# Designing a minibinder against small ribosomal subunit protein bS6

Target, bacterial bS6: MRQFEVTFIVDPVLSDDEIKSTAKNYTDLITNEGGVVVQLDEMGLRQLAYPVNKRNTGVYFGLEFQSEAGALIPKLELSMKRDERILIYLTVRLDKYGVKYNDDKRNGKIGKHKAKKEKSTSAEN

Starting binder: MEYLRKLIFAFEAKFGDEDIPPDPEFIEFAVNYLMSSGALEENLSEEEKEELRRELREFIRAYLQ

All structures and outcomes here are computed predictions, and none has been confirmed by experiment.

## Trial 1: Gly38Ile

Binder Gly38, in helix 3, only grazes target Thr91. Variant Gly38Ile is predicted to enhance affinity and becomes the best design so far. The isoleucine packs against target Phe4, Ile73 and Thr91, and its backbone hydrogen-bonds to that of Thr91. It probably fills a largely nonpolar patch that glycine leaves vacant.

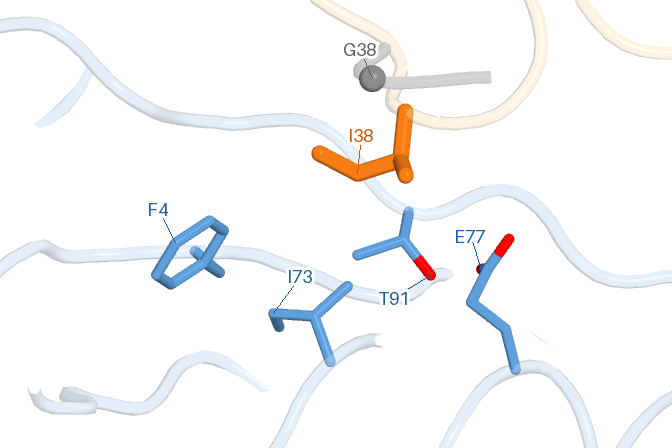
Gly38Ile beside target Phe4, Ile73, Glu77 and Thr91, with the old residue gray, the new one orange and the target blue. In every panel, a dashed line is a polar contact in that particular model; some don't hold up in repeat predictions, and the text doesn't count them.

## Trial 2: Arg5Leu, Phe9Glu, Glu18Ser

In binder helix 1, Arg5 contacts target Tyr50, and Phe9 nestles among target Ile9, Leu48, Tyr50, Val52 and Ile88. The binder's loop residue Glu18 forms a salt bridge with target Lys105.

Against the best design so far, the variant ranks far lower for predicted binding and is dropped. No reliable bound arrangement emerges. Placing a carboxylate in the hydrophobic site of Phe9 is the likeliest cause, though the swaps are not separated.

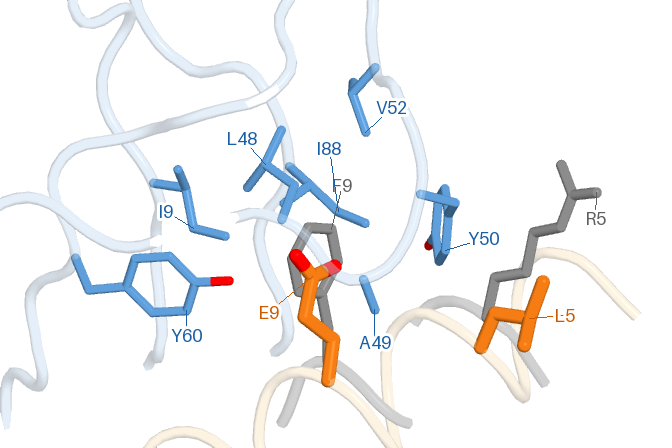
Phe9Glu and Arg5Leu, overlaid on the earlier design's pose, near target Leu48, Tyr50, Val52 and Ile88.

## Trial 3: Lys6Leu, Phe15Ile, Tyr33Lys

Binder Lys6 lies against target Ile88 and Leu90 and hydrogen-bonds to the Tyr89 backbone, while binder Phe15 rests on target Tyr101. Tyr33, in binder helix 2, hydrogen-bonds to target Glu5 and Asn102 and covers Val92, Leu94 and Gly98.

The binder's modelled hold is about the same, and the swaps are not kept. Leu6 still meets target Ile88, and Ile15 only brushes Tyr101. Lys33 keeps the Asn102 bond and forms a salt bridge with Glu5, which may offset the lost packing.

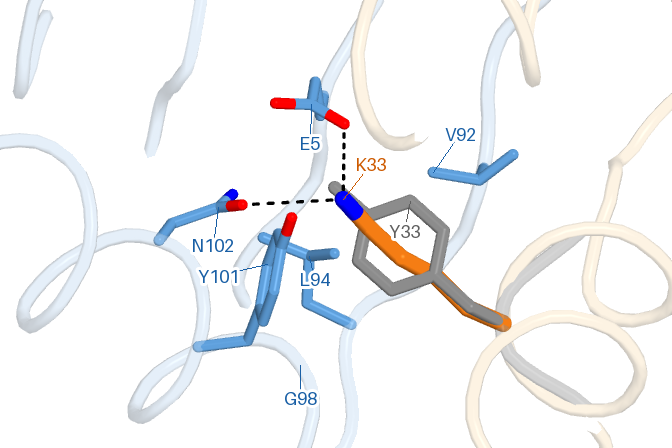
Tyr33Lys with target Glu5, Val92, Leu94 and Asn102.

## Trial 4: Arg5Phe, Phe15Asn, Ile38Arg

Binder Arg5 and Phe15 lean on target Tyr50 and Tyr101 respectively, and binder Ile38 occupies the Phe4 patch. The variant is predicted to lower affinity sharply and is discarded.

Phe5 still packs on target Tyr50, and Asn15 trades packing for a hydrogen bond to Tyr101. Arg38 gains a salt bridge with target Glu77 but leaves Phe4. The new polar bonds may repay too little of the lost nonpolar contact.

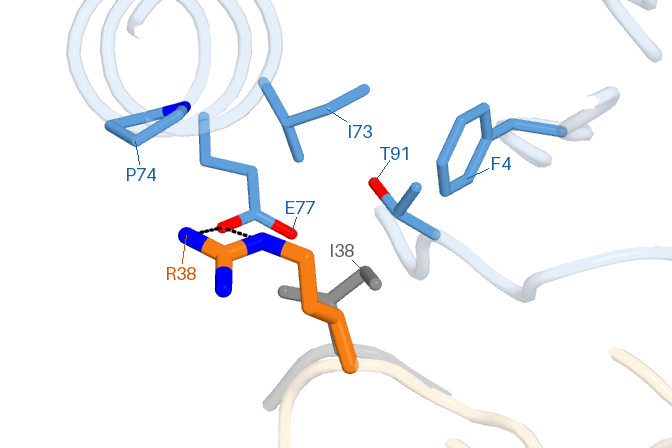
Ile38Arg with target Phe4, Ile73, Glu77 and Thr91.

## Trial 5: Arg5Asp, Lys14Glu, Tyr33Leu

Binder Arg5 contacts target Tyr50. Binder Lys14, in helix 1, forms a salt bridge with target Glu5 and hydrogen-bonds to Asn102, partners it shares with Tyr33. The variant ranks below the best design so far for predicted binding and is set aside.

Asp5 scarcely reaches target Tyr50. Glu14 pairs with target Lys105 but sets its negative charge beside Glu5, and Leu33 retains only Leu94. Depriving Glu5 of both partners plausibly contributes.

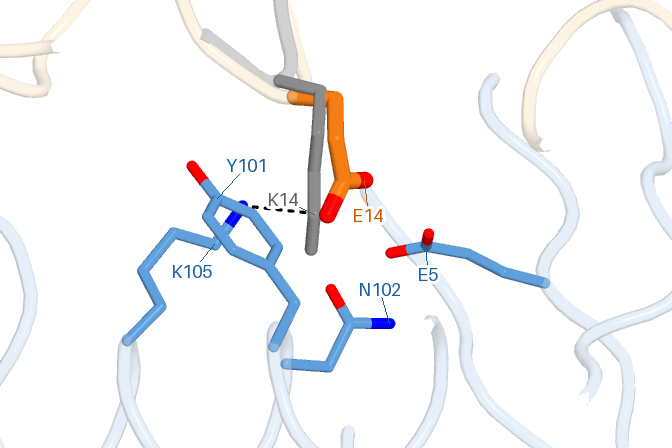
Lys14Glu with target Glu5, Tyr101, Asn102 and Lys105.

## Trial 6: Ala10Met, Ile38Trp, Ala39Ser

Binder Ala10, in helix 1, sits on target Leu90. In helix 3, Ile38 covers target Phe4, Ile73 and Thr91, and Ala39 skims Glu77. The computed hold is essentially unchanged, so the swaps are not adopted.

Met10 extends to target Thr7, Ile88 and Tyr89. Trp38 keeps Phe4 and Ile73 and reaches Pro74 and Glu77, while Ser39 has no lasting contact. Larger nonpolar groups appear to fit here, without a net gain.

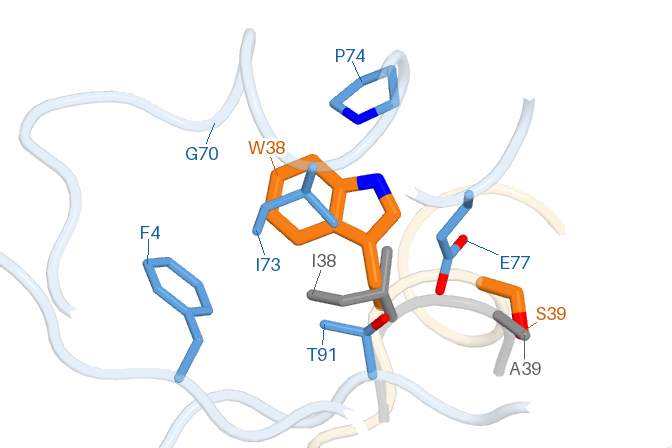
Ile38Trp and Ala39Ser near target Phe4, Ile73, Pro74 and Glu77.

## Trial 7: Leu7Ile

Binder Leu7, in helix 1, makes only glancing contact with target Leu90. Variant Leu7Ile is predicted to lower affinity and is not kept.

Ile7 touches Leu90 just as lightly, so direct contact does not explain the result. Binder Tyr33 loses target Gly98 and Asn102, and branching close to the backbone might alter how the binder's helices settle.

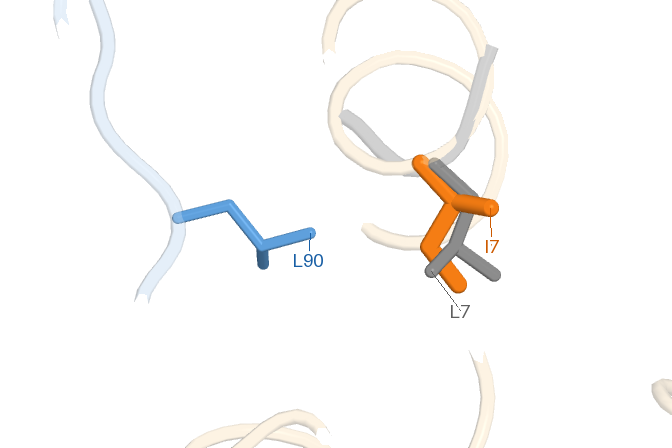
Leu7Ile beside target Leu90.

## Trial 8: Lys6Arg, Phe29Tyr, Ile38Leu

Binder Lys6 contacts target Ile88, Tyr89 and Leu90, and Ile38 fills the Phe4 patch. Phe29, in binder helix 2, lies against Tyr97, Gly98 and Tyr101 of a target helix. Compared with the best design so far, the variant ranks lower for predicted binding and is dropped.

Arg6 loses target Ile88, Tyr29 loses Tyr97, and Leu38 loses Ile73. Each swap is conservative, but small mismatches of shape may add up.

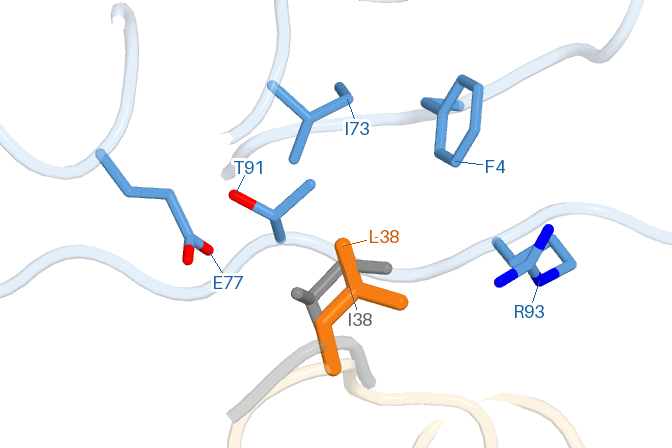
Ile38Leu with target Phe4, Ile73 and Thr91.

## Trial 9: Phe9Ser, Glu12Phe, Asp17Gln

Binder Phe9 fills the site between target Leu48 and Ile88. Glu12, also in helix 1, grazes target Arg46 and Ala49, and the loop's Asp17 forms a salt bridge with Arg46.

The modelled hold is far weaker, and the variant is discarded. It cannot be placed on the target with confidence. As in trial 2, a polar residue at position 9 is suspect, although removing the acids near Arg46 could also matter.

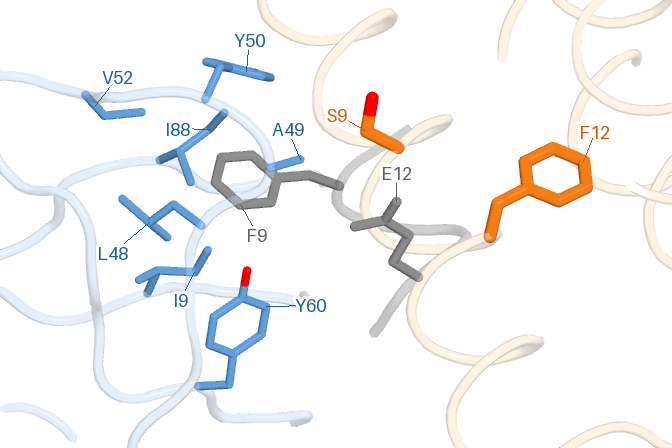
Phe9Ser and Glu12Phe, overlaid on the earlier design's pose, near target Leu48, Ala49, Tyr50 and Ile88.

## Trial 10: Lys6Arg, Leu7Met, Phe29Ile

Binder Lys6 and, more faintly, Leu7 touch target Leu90, while Phe29 spans target Tyr97, Gly98 and Tyr101. The variant is predicted to reduce affinity and is set aside.

Arg6 and Met7 largely reproduce the old contacts, but Ile29 makes no persistent contact. A flat ring probably suits the surface over Gly98 better than a short, branched chain.

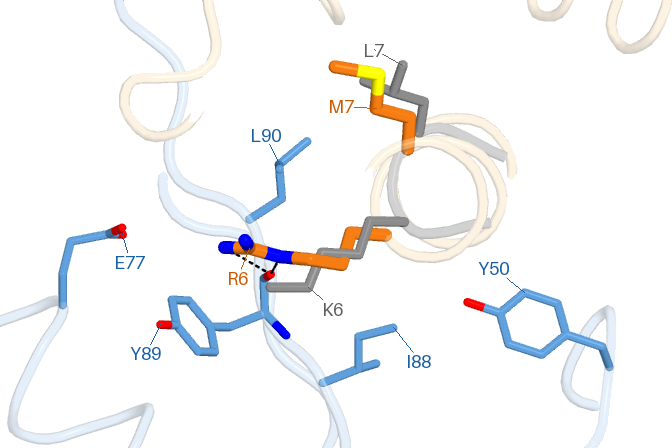
Lys6Arg and Leu7Met near target Ile88, Tyr89 and Leu90.

## Trial 11: Pro21Ser, Phe29Tyr, Ile38Pro

Pro21, in a binder loop, touches target Lys114, and Phe29 covers the Tyr97 helix. Binder Ile38 packs on target Phe4, Ile73 and Thr91 and bonds to the Thr91 backbone. Predicted binding ranks below that of the best design so far, which stays in place.

Ser21 loses its contact, while Tyr29 preserves the ring's packing. Pro38 meets target Ile73 and Val92 but gives up Phe4 and, having no amide hydrogen, the backbone bond. That is a plausible part of the cost.

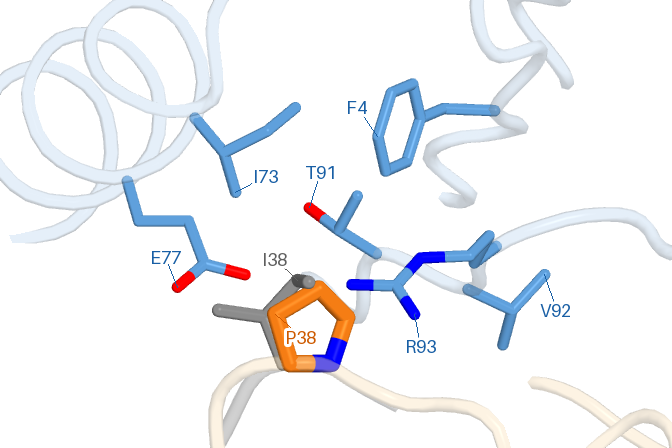
Ile38Pro with target Phe4, Ile73, Thr91 and Val92.

## Trial 12: Lys14Arg, Phe15Lys, Phe29His

Binder Lys14, Phe15 and Phe29 all pack around target Tyr101, and Lys14 also bonds to Glu5 and Asn102. The variant's computed hold is weaker, and it is not kept.

Arg14 retains the positive charge yet loses both Glu5 and Asn102, suggesting that geometry matters as well as charge. Lys15 hardly meets Tyr101, and His29 keeps only Tyr97, so aromatic packing also thins.

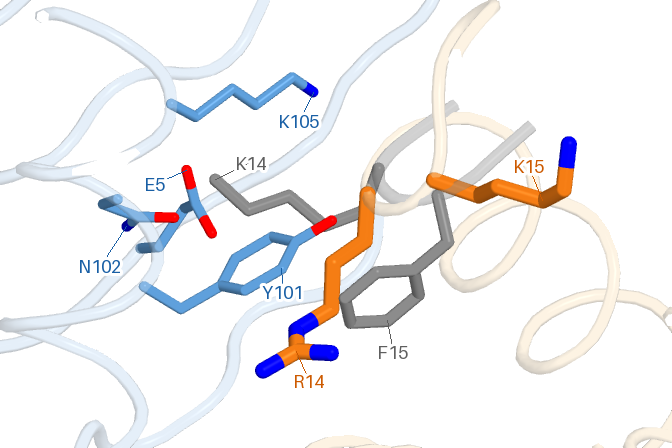
Lys14Arg and Phe15Lys with target Glu5, Tyr101, Asn102 and Lys105.

## Trial 13: Lys6Gln, Phe26Leu, Leu34Ile

Binder Lys6 contacts target Ile88, Tyr89 and Leu90. In helix 2, Phe26 brushes target Tyr101 and Leu34 brushes Val92. The variant is predicted to lower affinity and is dropped.

Gln6 keeps only Ile88, Leu26 falls out of contact, and Ile34 stays marginal. Binder Tyr33 also leaves Val92. Reduced cover of the target's nonpolar strand residues may be responsible.

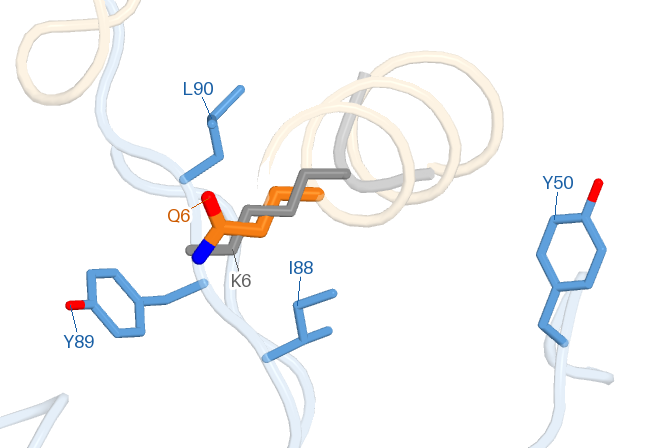
Lys6Gln with target Ile88, Tyr89 and Leu90.

## Trial 14: Ser37Gly

Binder Ser37, in the loop before helix 3, rests on target Leu90. Ser37Gly ranks about level with the best design so far for predicted binding and is not adopted.

Gly37 only skims target Leu90, Thr91 and Val92, while binder Ser36 gains a hydrogen bond to the Arg93 backbone. The serine side chain at 37 seems to contribute little.

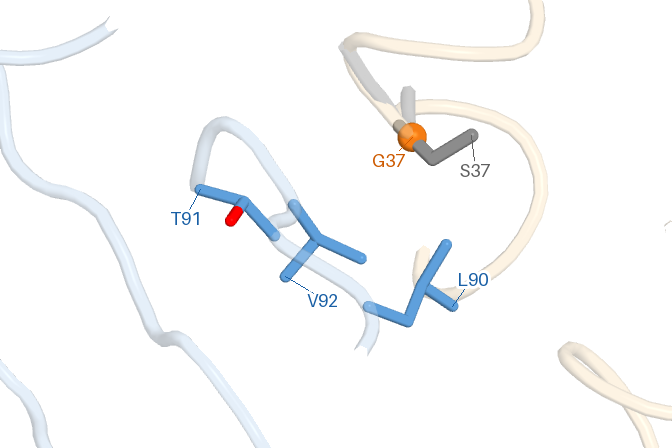
Ser37Gly beside target Leu90, Thr91 and Val92.

## Trial 15: Arg5Ile, Lys6Ile, Ala39Gln

Binder Arg5 packs and hydrogen-bonds at target Tyr50, Lys6 contacts Ile88, Tyr89 and Leu90, and Ala39 grazes Glu77. The modelled hold is stronger, and this variant becomes the best design so far.

Ile5 lightly touches target Tyr50, Ile6 packs on Leu90, and Gln39 skims Glu77, Tyr89 and Leu90. Elsewhere, binder Met1 reaches target Val52 and Leu7 settles onto Leu90. Helix 1 may seat better with these nonpolar residues, but no swap can be credited alone.

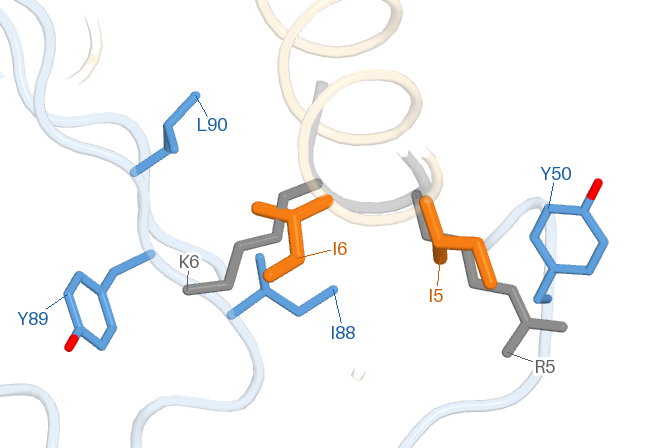
Lys6Ile and Arg5Ile near target Tyr50, Ile88, Tyr89 and Leu90.

## Trial 16: Leu7Lys

Binder Leu7 now packs against target Leu90. Variant Leu7Lys is predicted to lower affinity greatly and is discarded.

Lys7 scarcely reaches Leu90, and binder Met1 loses target Val52. Charge is probably costly in this nonpolar setting. Since isoleucine also fares worse, leucine's shape may matter too, perhaps within the binder's own fold.

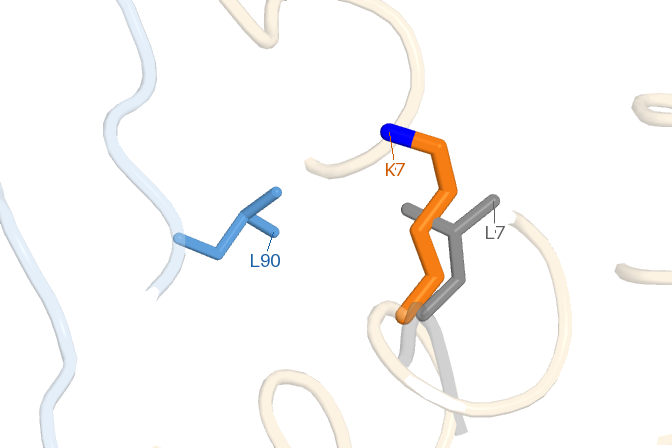
Leu7Lys beside target Leu90.

## Trial 17: Phe9Ile, Glu18Val, Ser36Asn

Binder Phe9 occupies the hydrophobic site around target Leu48 and Ile88, and Glu18 pairs with target Lys105. The loop's Ser36 bonds backbone to backbone with target Arg93. The variant ranks higher for predicted binding and becomes the best design so far.

Ile9 keeps only Leu48 and Ile88, suggesting that this site needs a nonpolar group but not a ring. Val18 exchanges the salt bridge for packing on target Ile110. Asn36 keeps the backbone bond and adds packing on Arg93 and a side-chain bond to its backbone. These additions may explain the gain, though none is isolated.

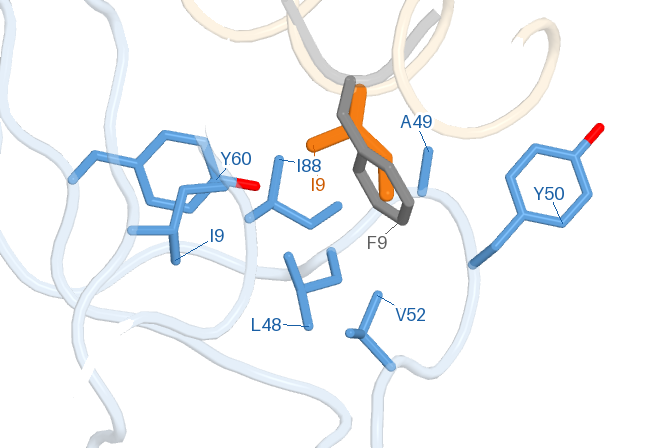
Phe9Ile with target Ile9, Leu48, Tyr50, Val52 and Ile88.

## Trial 18: Ile6Val, Ile8Asp, Phe29Leu

In binder helix 1, Ile6 lies on target Leu90 and Ile8 on Tyr50, while Phe29 of helix 2 covers Tyr97, Gly98 and Tyr101. The computed hold is much weaker, and the variant is dropped.

Val6 touches target Ile88 and Leu90, Asp8 packs and hydrogen-bonds at Tyr50, and Leu29 loses Gly98. These modest changes do not fully explain the fall. Partly burying a carboxylate and removing the ring could both contribute.

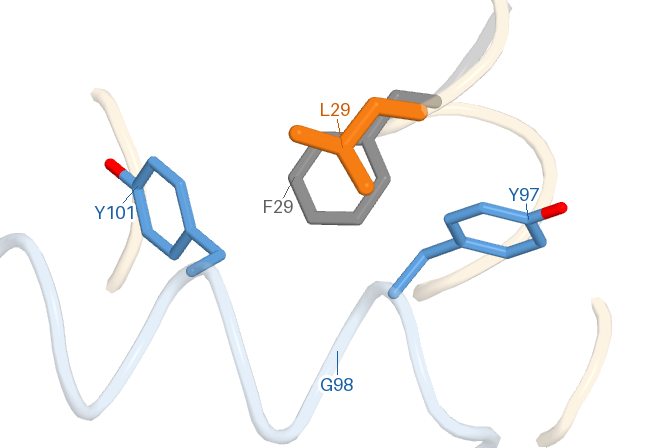
Phe29Leu with target Tyr97, Gly98 and Tyr101.

## Trial 19: Lys14His, Phe15Glu, Asp19Ser

Binder Lys14 bonds to target Glu5 and Asn102 and, with Phe15, packs on Tyr101. The loop's Asp19 touches target Lys116. The variant is predicted to lower affinity steeply and is not kept.

His14 hydrogen-bonds to target Thr7 but loses Glu5, Asn102 and Tyr101. Glu15 replaces packing on Tyr101 with a hydrogen bond, and Ser19 disengages. Losing the salt bridge and the packing together is the likely cause.

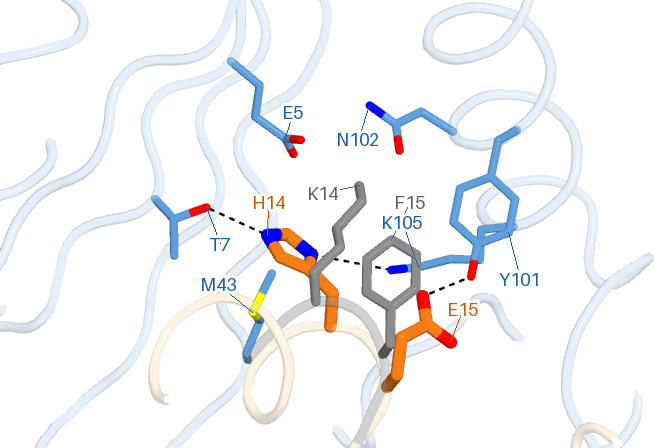
Lys14His and Phe15Glu with target Glu5, Thr7, Tyr101 and Asn102.

## The resulting design

The best design overall comes from trial 17 and carries Arg5Ile, Lys6Ile, Phe9Ile, Glu18Val, Ser36Asn, Gly38Ile and Ala39Gln. Its interface is confidently modelled, and its predicted binding ranks far above that of the starting binder.

Final binder: MEYLIILIIAFEAKFGDVDIPPDPEFIEFAVNYLMNSIQLEENLSEEEKEELRRELREFIRAYLQ

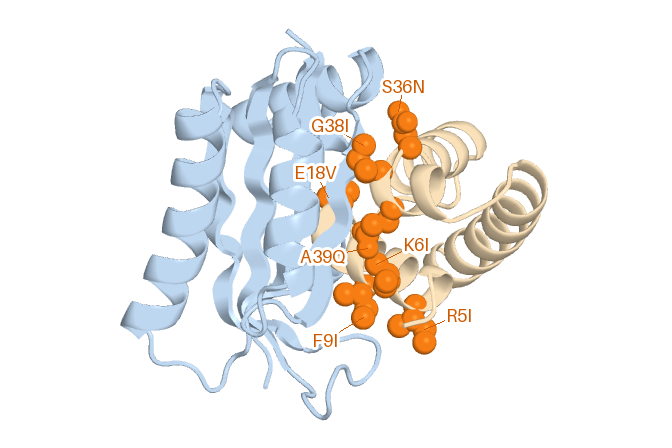
The final complex, with the target pale blue, the binder pale orange and the side chains that differ from the start as orange spheres.

## What bS6 wants from a binder

The predictions favor a nonpolar face on binder helix 1, with isoleucines at 5 and 8 against target Tyr50, and Ile6, Leu7 and Ala10 against Leu90. Position 9 suits isoleucine or phenylalanine between target Leu48 and Ile88. In helix 3, isoleucine at 38 is the only swap predicted to help on its own, covering the patch at target Ile73 and bonding to the Thr91 backbone.

Around target Tyr101, the predictions favor phenylalanine at binder positions 15 and 29, although isoleucine at 15 is tolerated in one combination. Target Glu5 is best met by binder Lys14 and a hydrogen-bond donor at 33, either tyrosine or lysine. Binder Val18 on target Ile110 and Asn36 along Arg93 belong to a favored combination.

The predictions disfavor isoleucine or lysine at binder position 7. On evidence from combined swaps, they also argue against polar residues at 8, 9 and 15, arginine or proline at 38, and replacing Lys14 or Phe29. A new hydrogen bond or salt bridge seldom appears to be worth the nonpolar packing it displaces.